A lysine in a loop of the Weaselvirus HD/PDEase domain-containing protein marks the site studied here, a surface otherwise rich in aspartate and glutamate. The binder is an antibody Fv. All structures and effects on binding described below are predicted by computation, not measured.

Target: MFNTFTKCLELAVLAHKGQIDKIGIDYINHPIAVASKTMERTNKEEVHIAAILHDVVEDTVFSIEVLRQLGVPEYSLEIIKLLTKTKGEPNIEYYRRIREHEDAKLVKIADIEHNTSKWRIDLLDDPELKERLLGKYSYAMKALNFEVE

Starting Fv: VH: DVQLQESGPSLVKPSQTLSLTCSVTGDSVAEKRWSWIRKFPGNRLEYMGYVRRGDITFYNPSLKSRISITRDTSKNQYYLDLNSVTTEDTATYYCANSNFKYWGQGTLVTVSA VL: DIVLTQSPATLSVTPGNSVSLSCRASQSISDDFHWYQQKSHESPRLLIKYAKTLLSGIPSRFSGSGSGTDFTLSINSVETEDFGMYFCQQDKQALITFGGGTKLEIK

Predicted structure:
């Protein structure tokens, strides 16, 4: 049963095995950092679980249904589903539905904060990509806090 | 502007080490990422890896421990070494800059007895 | 590994007609997706970055669309200089992968 944070961390490690992020680091380090930032802002274990698993559906072969069958709490799955962009969904609608769910918003803000960490951005070694990513995340942070056009 | 040029042998015997040089002008190999890509007969492209500042590397896992990518900032060059080659390593080898806007012309390396 | 599947493998077109080339990713890569052209005896040429952004100097008859897993390169009113190989590429992760290519040839 994958119904505790520690068990879901093990699941995340397995699911992301072999994945390497853009800066050449094992991908699992991103969900770990996002979960750590989320723990600073809420004591809800189901939200910590959502944070550590937040990219598993997007980036691996695991589906919401498989995670449910493994025993991941339903509230965590609700958050993961909200954080998983659907095909063809406009960014404004994606961020609007996240903004309207307080716990999903906490996780998404932590996600953006890790992706925009100075040390990570500096390791990209690509000024064009850096500018693009910072602009993308600046828009995302605005959209999570305010209605945008 | 940035120019890259591959150089090295066009023929390598099986079990030997394939060694190529990429000479760069218009940018410094001391900064950013510098990549090697190869194209097999039949038009399949394979990313091999990069070297970047701090001599930090990333290698395609399919090449395992056979590959080494290094740089010499004083010569503004970076290098590919591929050990224990077989005929399956016959390909056109390209060097490319970090955003893949600039590529070398490519060099065909044939691995044959 | 993130697998990019290009279709069709070969596309025959009469100059002046429009075509679309497809590339599908085995998992979501958001917009970390790029298109290349390669003519015989030439190096790959970057056409489109981030699925939709046309590079400077590339004719406006080229356009890209899609995000996530399904991507399309469109060529409006194909010209004789457009024939050759087209490759898609992702860099969502450090292990960059390419599609198998689509050959665009004269009908």

Numbering is sequential along each chain. Binder residues carry the prefix VH or VL, and unprefixed residues belong to the target.

In the starting design, the lysine, K22, forms a salt bridge with VL D32. VH R33 hydrogen-bonds to the backbone of K22 and L123. VL A94 pairs its backbone with that of I20 and D21 and, with VH F58, rests against I20. VL Y50 lies against L129 and R132, VL D31 forms a salt bridge with R132, and VL Q27 hydrogen-bonds to the D59 backbone.

The variant VL I29V/S30D, in CDR-L1, ranks about level with the start, which remains the current lead. VL position 29 has no lasting target contact with either side chain. VL D30 brings a negative charge close to E58, while VH R52 gains a salt bridge with D125. Repulsion and attraction may roughly cancel.

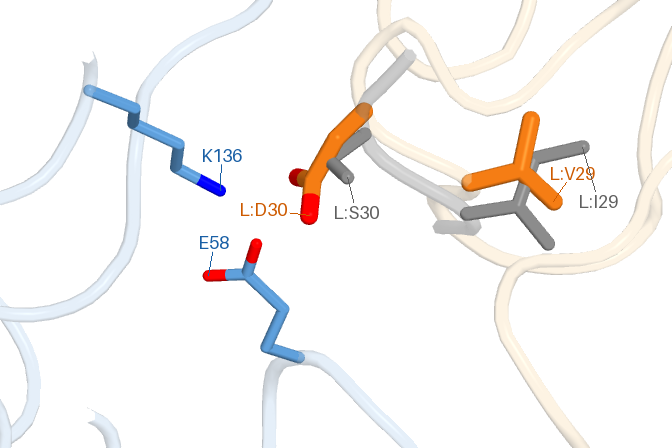
VL I29V/S30D with E58 and K136, showing old side chains in gray, new ones in orange and target residues in blue. The close-ups each come from a single predicted structure, whose polar contacts are dashed; the description keeps to bonds found in a majority of the models.

With VL Q27R/S28R, computed binding goes up, and this variant becomes the current lead. VL R27 keeps the hydrogen bond to the D59 backbone. Where VL S28 only grazed E58, the longer, positive VL R28 forms a salt bridge with it. VH R33 loses its bond to L123. The new charge pair is a plausible source of the gain, although the edits are not tested separately.

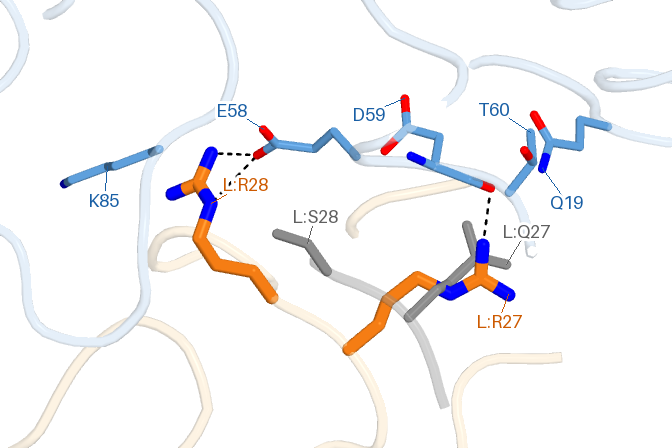
VL Q27R/S28R with Q19, E58, D59, T60 and K85.

VH N99D/VL R27K ranks far worse than the current lead. Beforehand, VH N99 in CDR-H3 brushes D126 and VL R27 bonds to the D59 backbone. The variant cannot be placed reliably on the target, so its contacts are unknown. An aspartate beside D126 may be repelled, and lysine may reproduce the arginine's hydrogen bond poorly.

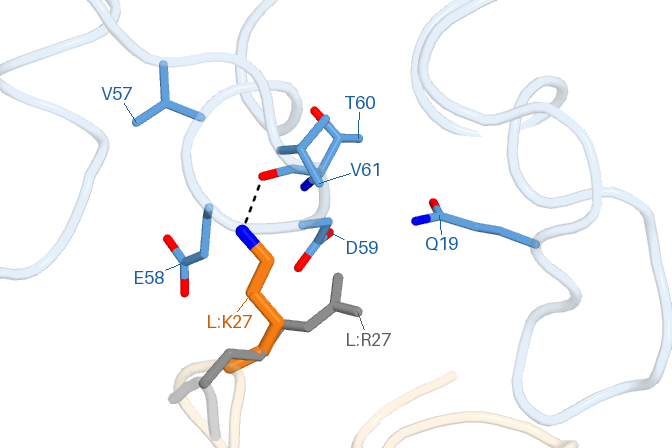
VL R27K with Q19 and the stretch from V57 to V61.

Computed binding goes down with VH S98D, also in CDR-H3. The serine makes marginal contact with D125, and the aspartate variant has no dependable predicted arrangement. A carboxylate close to D125 and D126 is a likely source of repulsion.

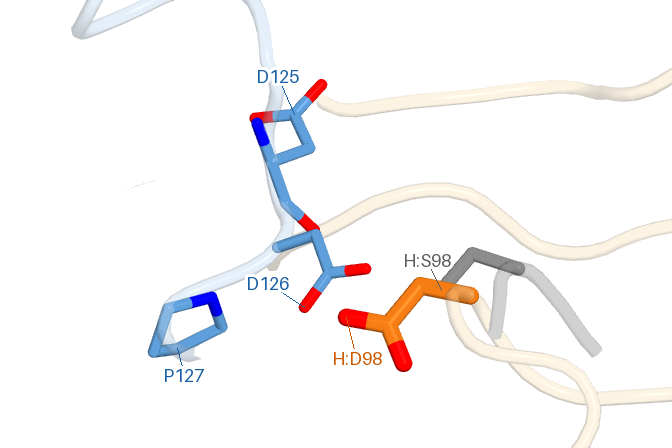
VH S98D with D125, D126 and P127.

In CDR-L3, VL Q93T/A94Y sends computed binding sharply down. In the current lead, VL Q93 skims Q19 and I20, while VL A94 sits against I20 and shares a backbone hydrogen bond with it. The variant's position on the target is uncertain. Backbone pairing requires a close approach, which a tyrosine could obstruct, though the threonine may also contribute.

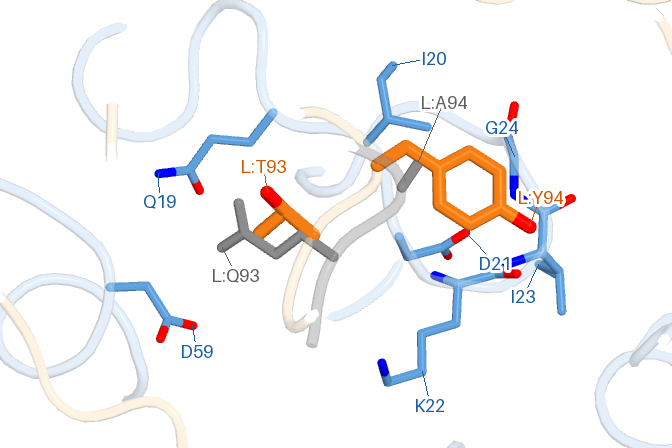
VL Q93T/A94Y with the Q19 to G24 loop and D59.

VL R28D/Y50D ranks much worse. It reverses the charge that pairs with E58 and removes the CDR-L2 ring lying against L129 and R132, and no credible complex emerges. Either edit could be responsible: VL D28 would face a like charge, and VL D50 offers little nonpolar surface to the leucine or the arginine's aliphatic stem.

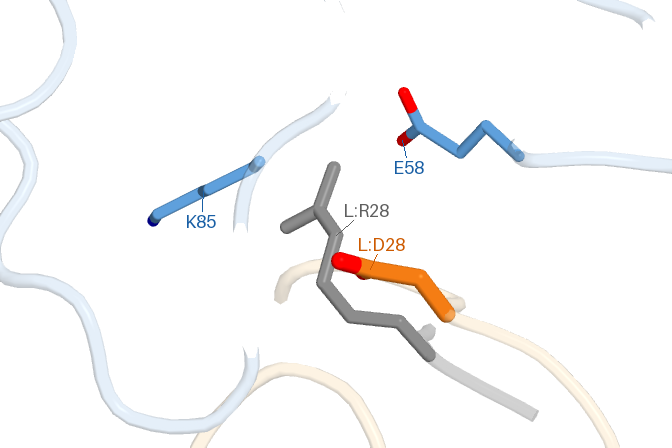
VL R28D with E58 and K85.

VH K32D, in CDR-H1, ranks better and is carried forward in the current lead. The lysine only grazes D125, and the aspartate is similarly peripheral to D125 and D126. The larger change is next door: VH R33 settles against D125, forms a salt bridge with it, and moves its backbone hydrogen bond from K22 to L123. Meanwhile VH R53 loses a salt bridge with D125, and VL A94 loses its packing against I20. Removing a neighboring positive charge may help position VH R33 enough to offset placing an acid near acids.

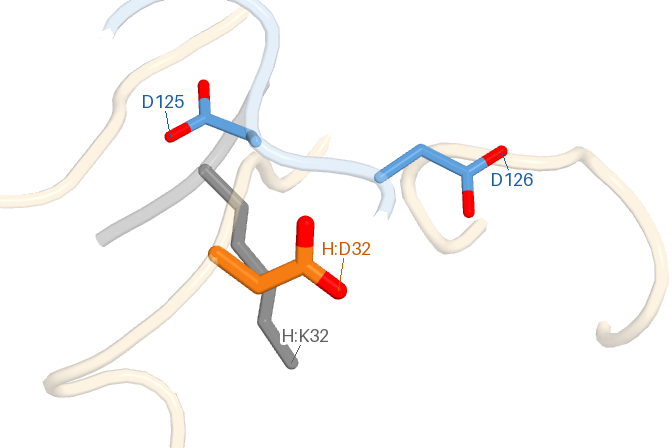
VH K32D with D125 and D126.

A large drop in computed binding follows VH Y50L. This CDR-H2 tyrosine has only a glancing contact with I23, yet the leucine variant cannot be positioned with confidence. That contact does not explain so large a loss; the ring may instead support the surrounding antibody loops.

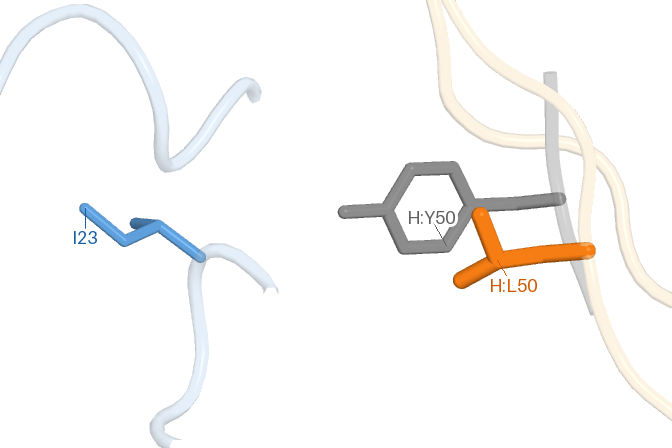
VH Y50L with I23.

The variant VH R52H/VL Q93H ranks far below the current lead. There, VH R52 lies along L123 and D125 and forms a salt bridge with the latter, while VL Q93 rests on I20. The new contacts cannot be assigned reliably. Histidine is shorter than arginine and mostly neutral, so it probably forfeits the salt bridge, and its ring may also fit poorly beside I20.

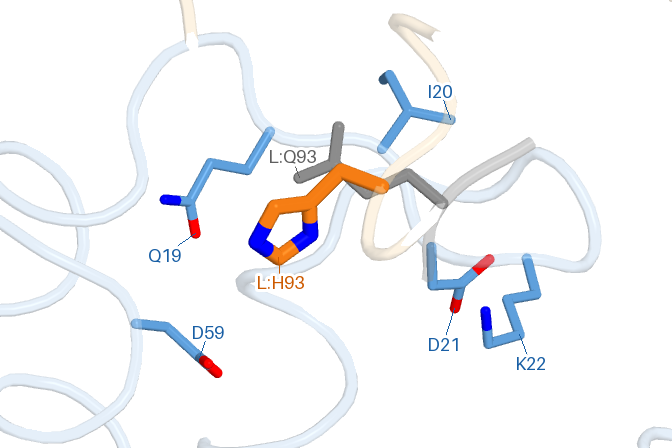
VL Q93H with Q19, I20, D21, K22 and D59.

With VL R27H/D32W, computed binding goes down steeply. At this stage VL R27 leans on Q19 and VL D32 holds its salt bridge with K22. The variant yields no trustworthy binding geometry. Tryptophan removes a charge partner of K22 and adds considerable bulk, a plausible cause that cannot be separated from the effect of the histidine.

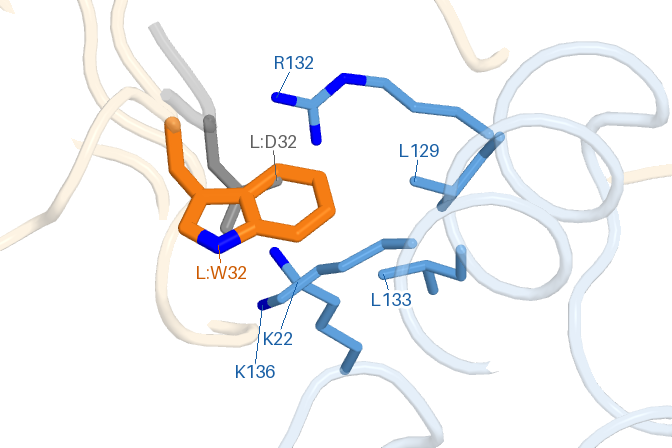
VL D32W with K22, L129, R132, L133 and K136.

VL Y50T/A94K ranks far worse. It replaces both the ring covering L129 and R132 and the alanine whose backbone now bonds to that of D21, leaving the complex poorly defined. Threonine may be too small for the first role and lysine too large for the second. Both positions figure in earlier large losses, but neither is edited alone.

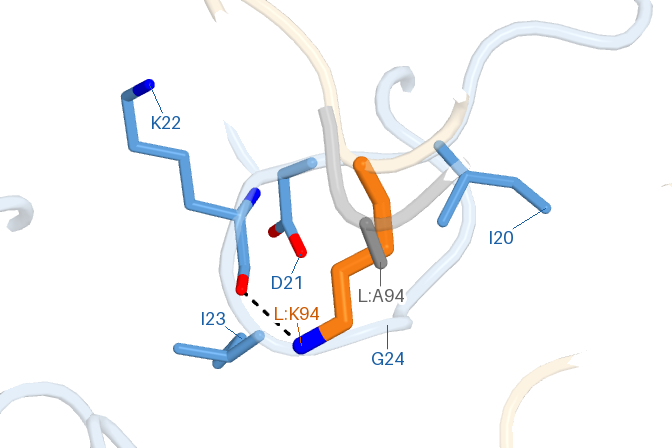
VL A94K with the loop from I20 to G24.

VL R28H takes computed binding down, so the current lead is kept. By now VL R28 only brushes E58 and D59, whereas the histidine lies against E58 and hydrogen-bonds to it. VL R27 also gains packing against D59, but VL K92 loses its salt bridge with that residue. The lost charge pair may outweigh the closer local fit.

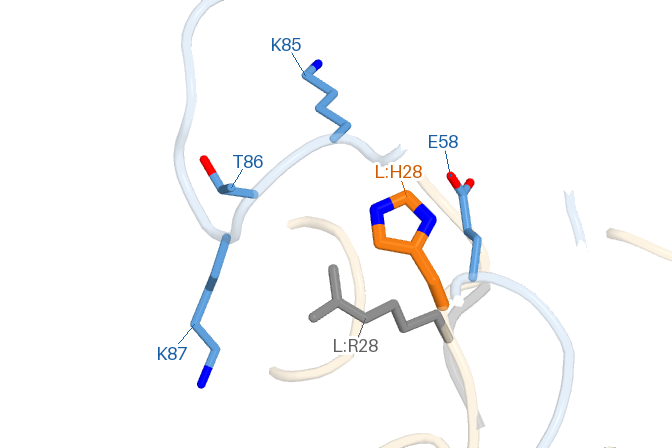
VL R28H with E58, K85, T86 and K87.

VH I56S/VL R28H ranks better and becomes the current lead. VL H28 again rests against E58 and hydrogen-bonds to it. VL A94 regains its packing against I20, VL D91 loses a salt bridge with K22, and this time the VL K92 bridge to D59 survives. Since VL R28H alone ranks worse, VH I56S makes the difference in this background. Neither isoleucine nor serine at that CDR-H2 position has a lasting target contact, so the effect is presumably indirect, and the contacts do not reveal its route.

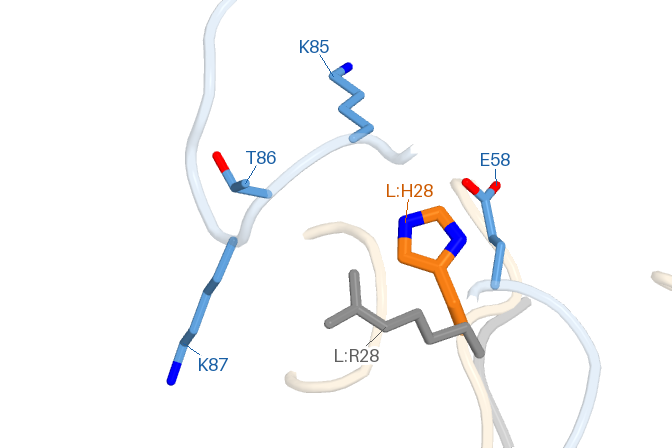
VL R28H, from the variant with VH I56S, with E58, K85, T86 and K87.

Computed binding falls a long way with VH R33Y. In the current lead, the arginine hydrogen-bonds to the K22 backbone while lying against D125 and forming a salt bridge with it. No reliable placement is found with tyrosine. An uncharged, rigid ring probably cannot link these two target loops as the flexible, positive arginine does.

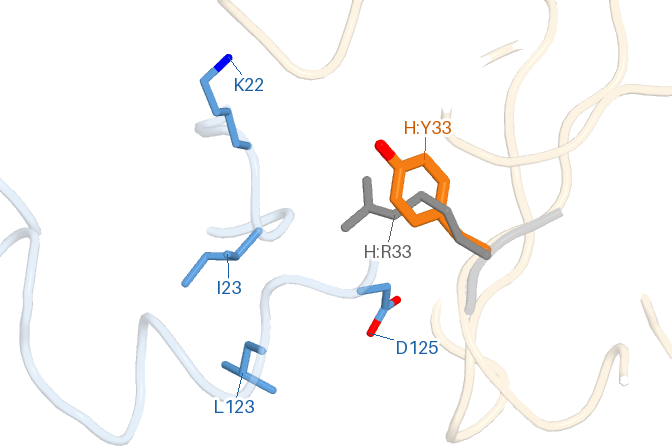
VH R33Y with K22, I23, L123 and D125.

The best design overall carries VH K32D/I56S and VL Q27R/S28H. It ranks far better than the start, and its interface is predicted with moderate confidence.

Final Fv: VH: DVQLQESGPSLVKPSQTLSLTCSVTGDSVAEDRWSWIRKFPGNRLEYMGYVRRGDSTFYNPSLKSRISITRDTSKNQYYLDLNSVTTEDTATYYCANSNFKYWGQGTLVTVSA VL: DIVLTQSPATLSVTPGNSVSLSCRASRHISDDFHWYQQKSHESPRLLIKYAKTLLSGIPSRFSGSGSGTDFTLSINSVETEDFGMYFCQQDKQALITFGGGTKLEIK

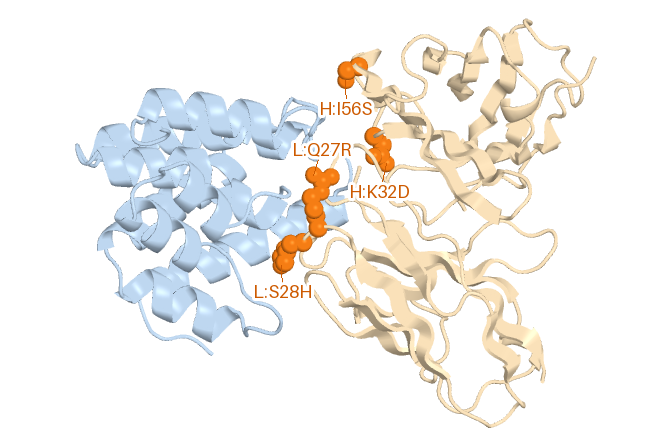
The final complex, with the target in pale blue, the binder in pale orange and side chains that differ from the start as orange spheres.

For this target, the predictions favor charges matched patch by patch. D125 calls for arginines at VH 33 and VH 52, with the clearest evidence at VH 33, which is edited alone. VH K101 and VL K49 meet E128, and VL K92 meets D59. The basic residues take aspartates: VL D32 for K22, VL D31 for R132 and VL D70 for K87. Most of these pairs appear in the model without being tested individually. Near E58 and D59, the favored side chains are hydrogen-bond donors, arginine at VL 27 and arginine or histidine at VL 28, with histidine preferred only alongside VH S56.

The predictions also favor keeping the aromatic rings of VL Y50 against L129 and R132, VH F58 against I20 and VH Y50 near I23, together with a small residue at VL 94, where the backbones pair. They disfavor variants that add bulk at VL 94 or VL 32, remove either tyrosine, or put aspartate at VH 98 or VH 99 beside D125 and D126. Charge alone is an incomplete guide, however: aspartate is favored at VH 32 near the same acids, possibly because it helps VH R33 engage D125.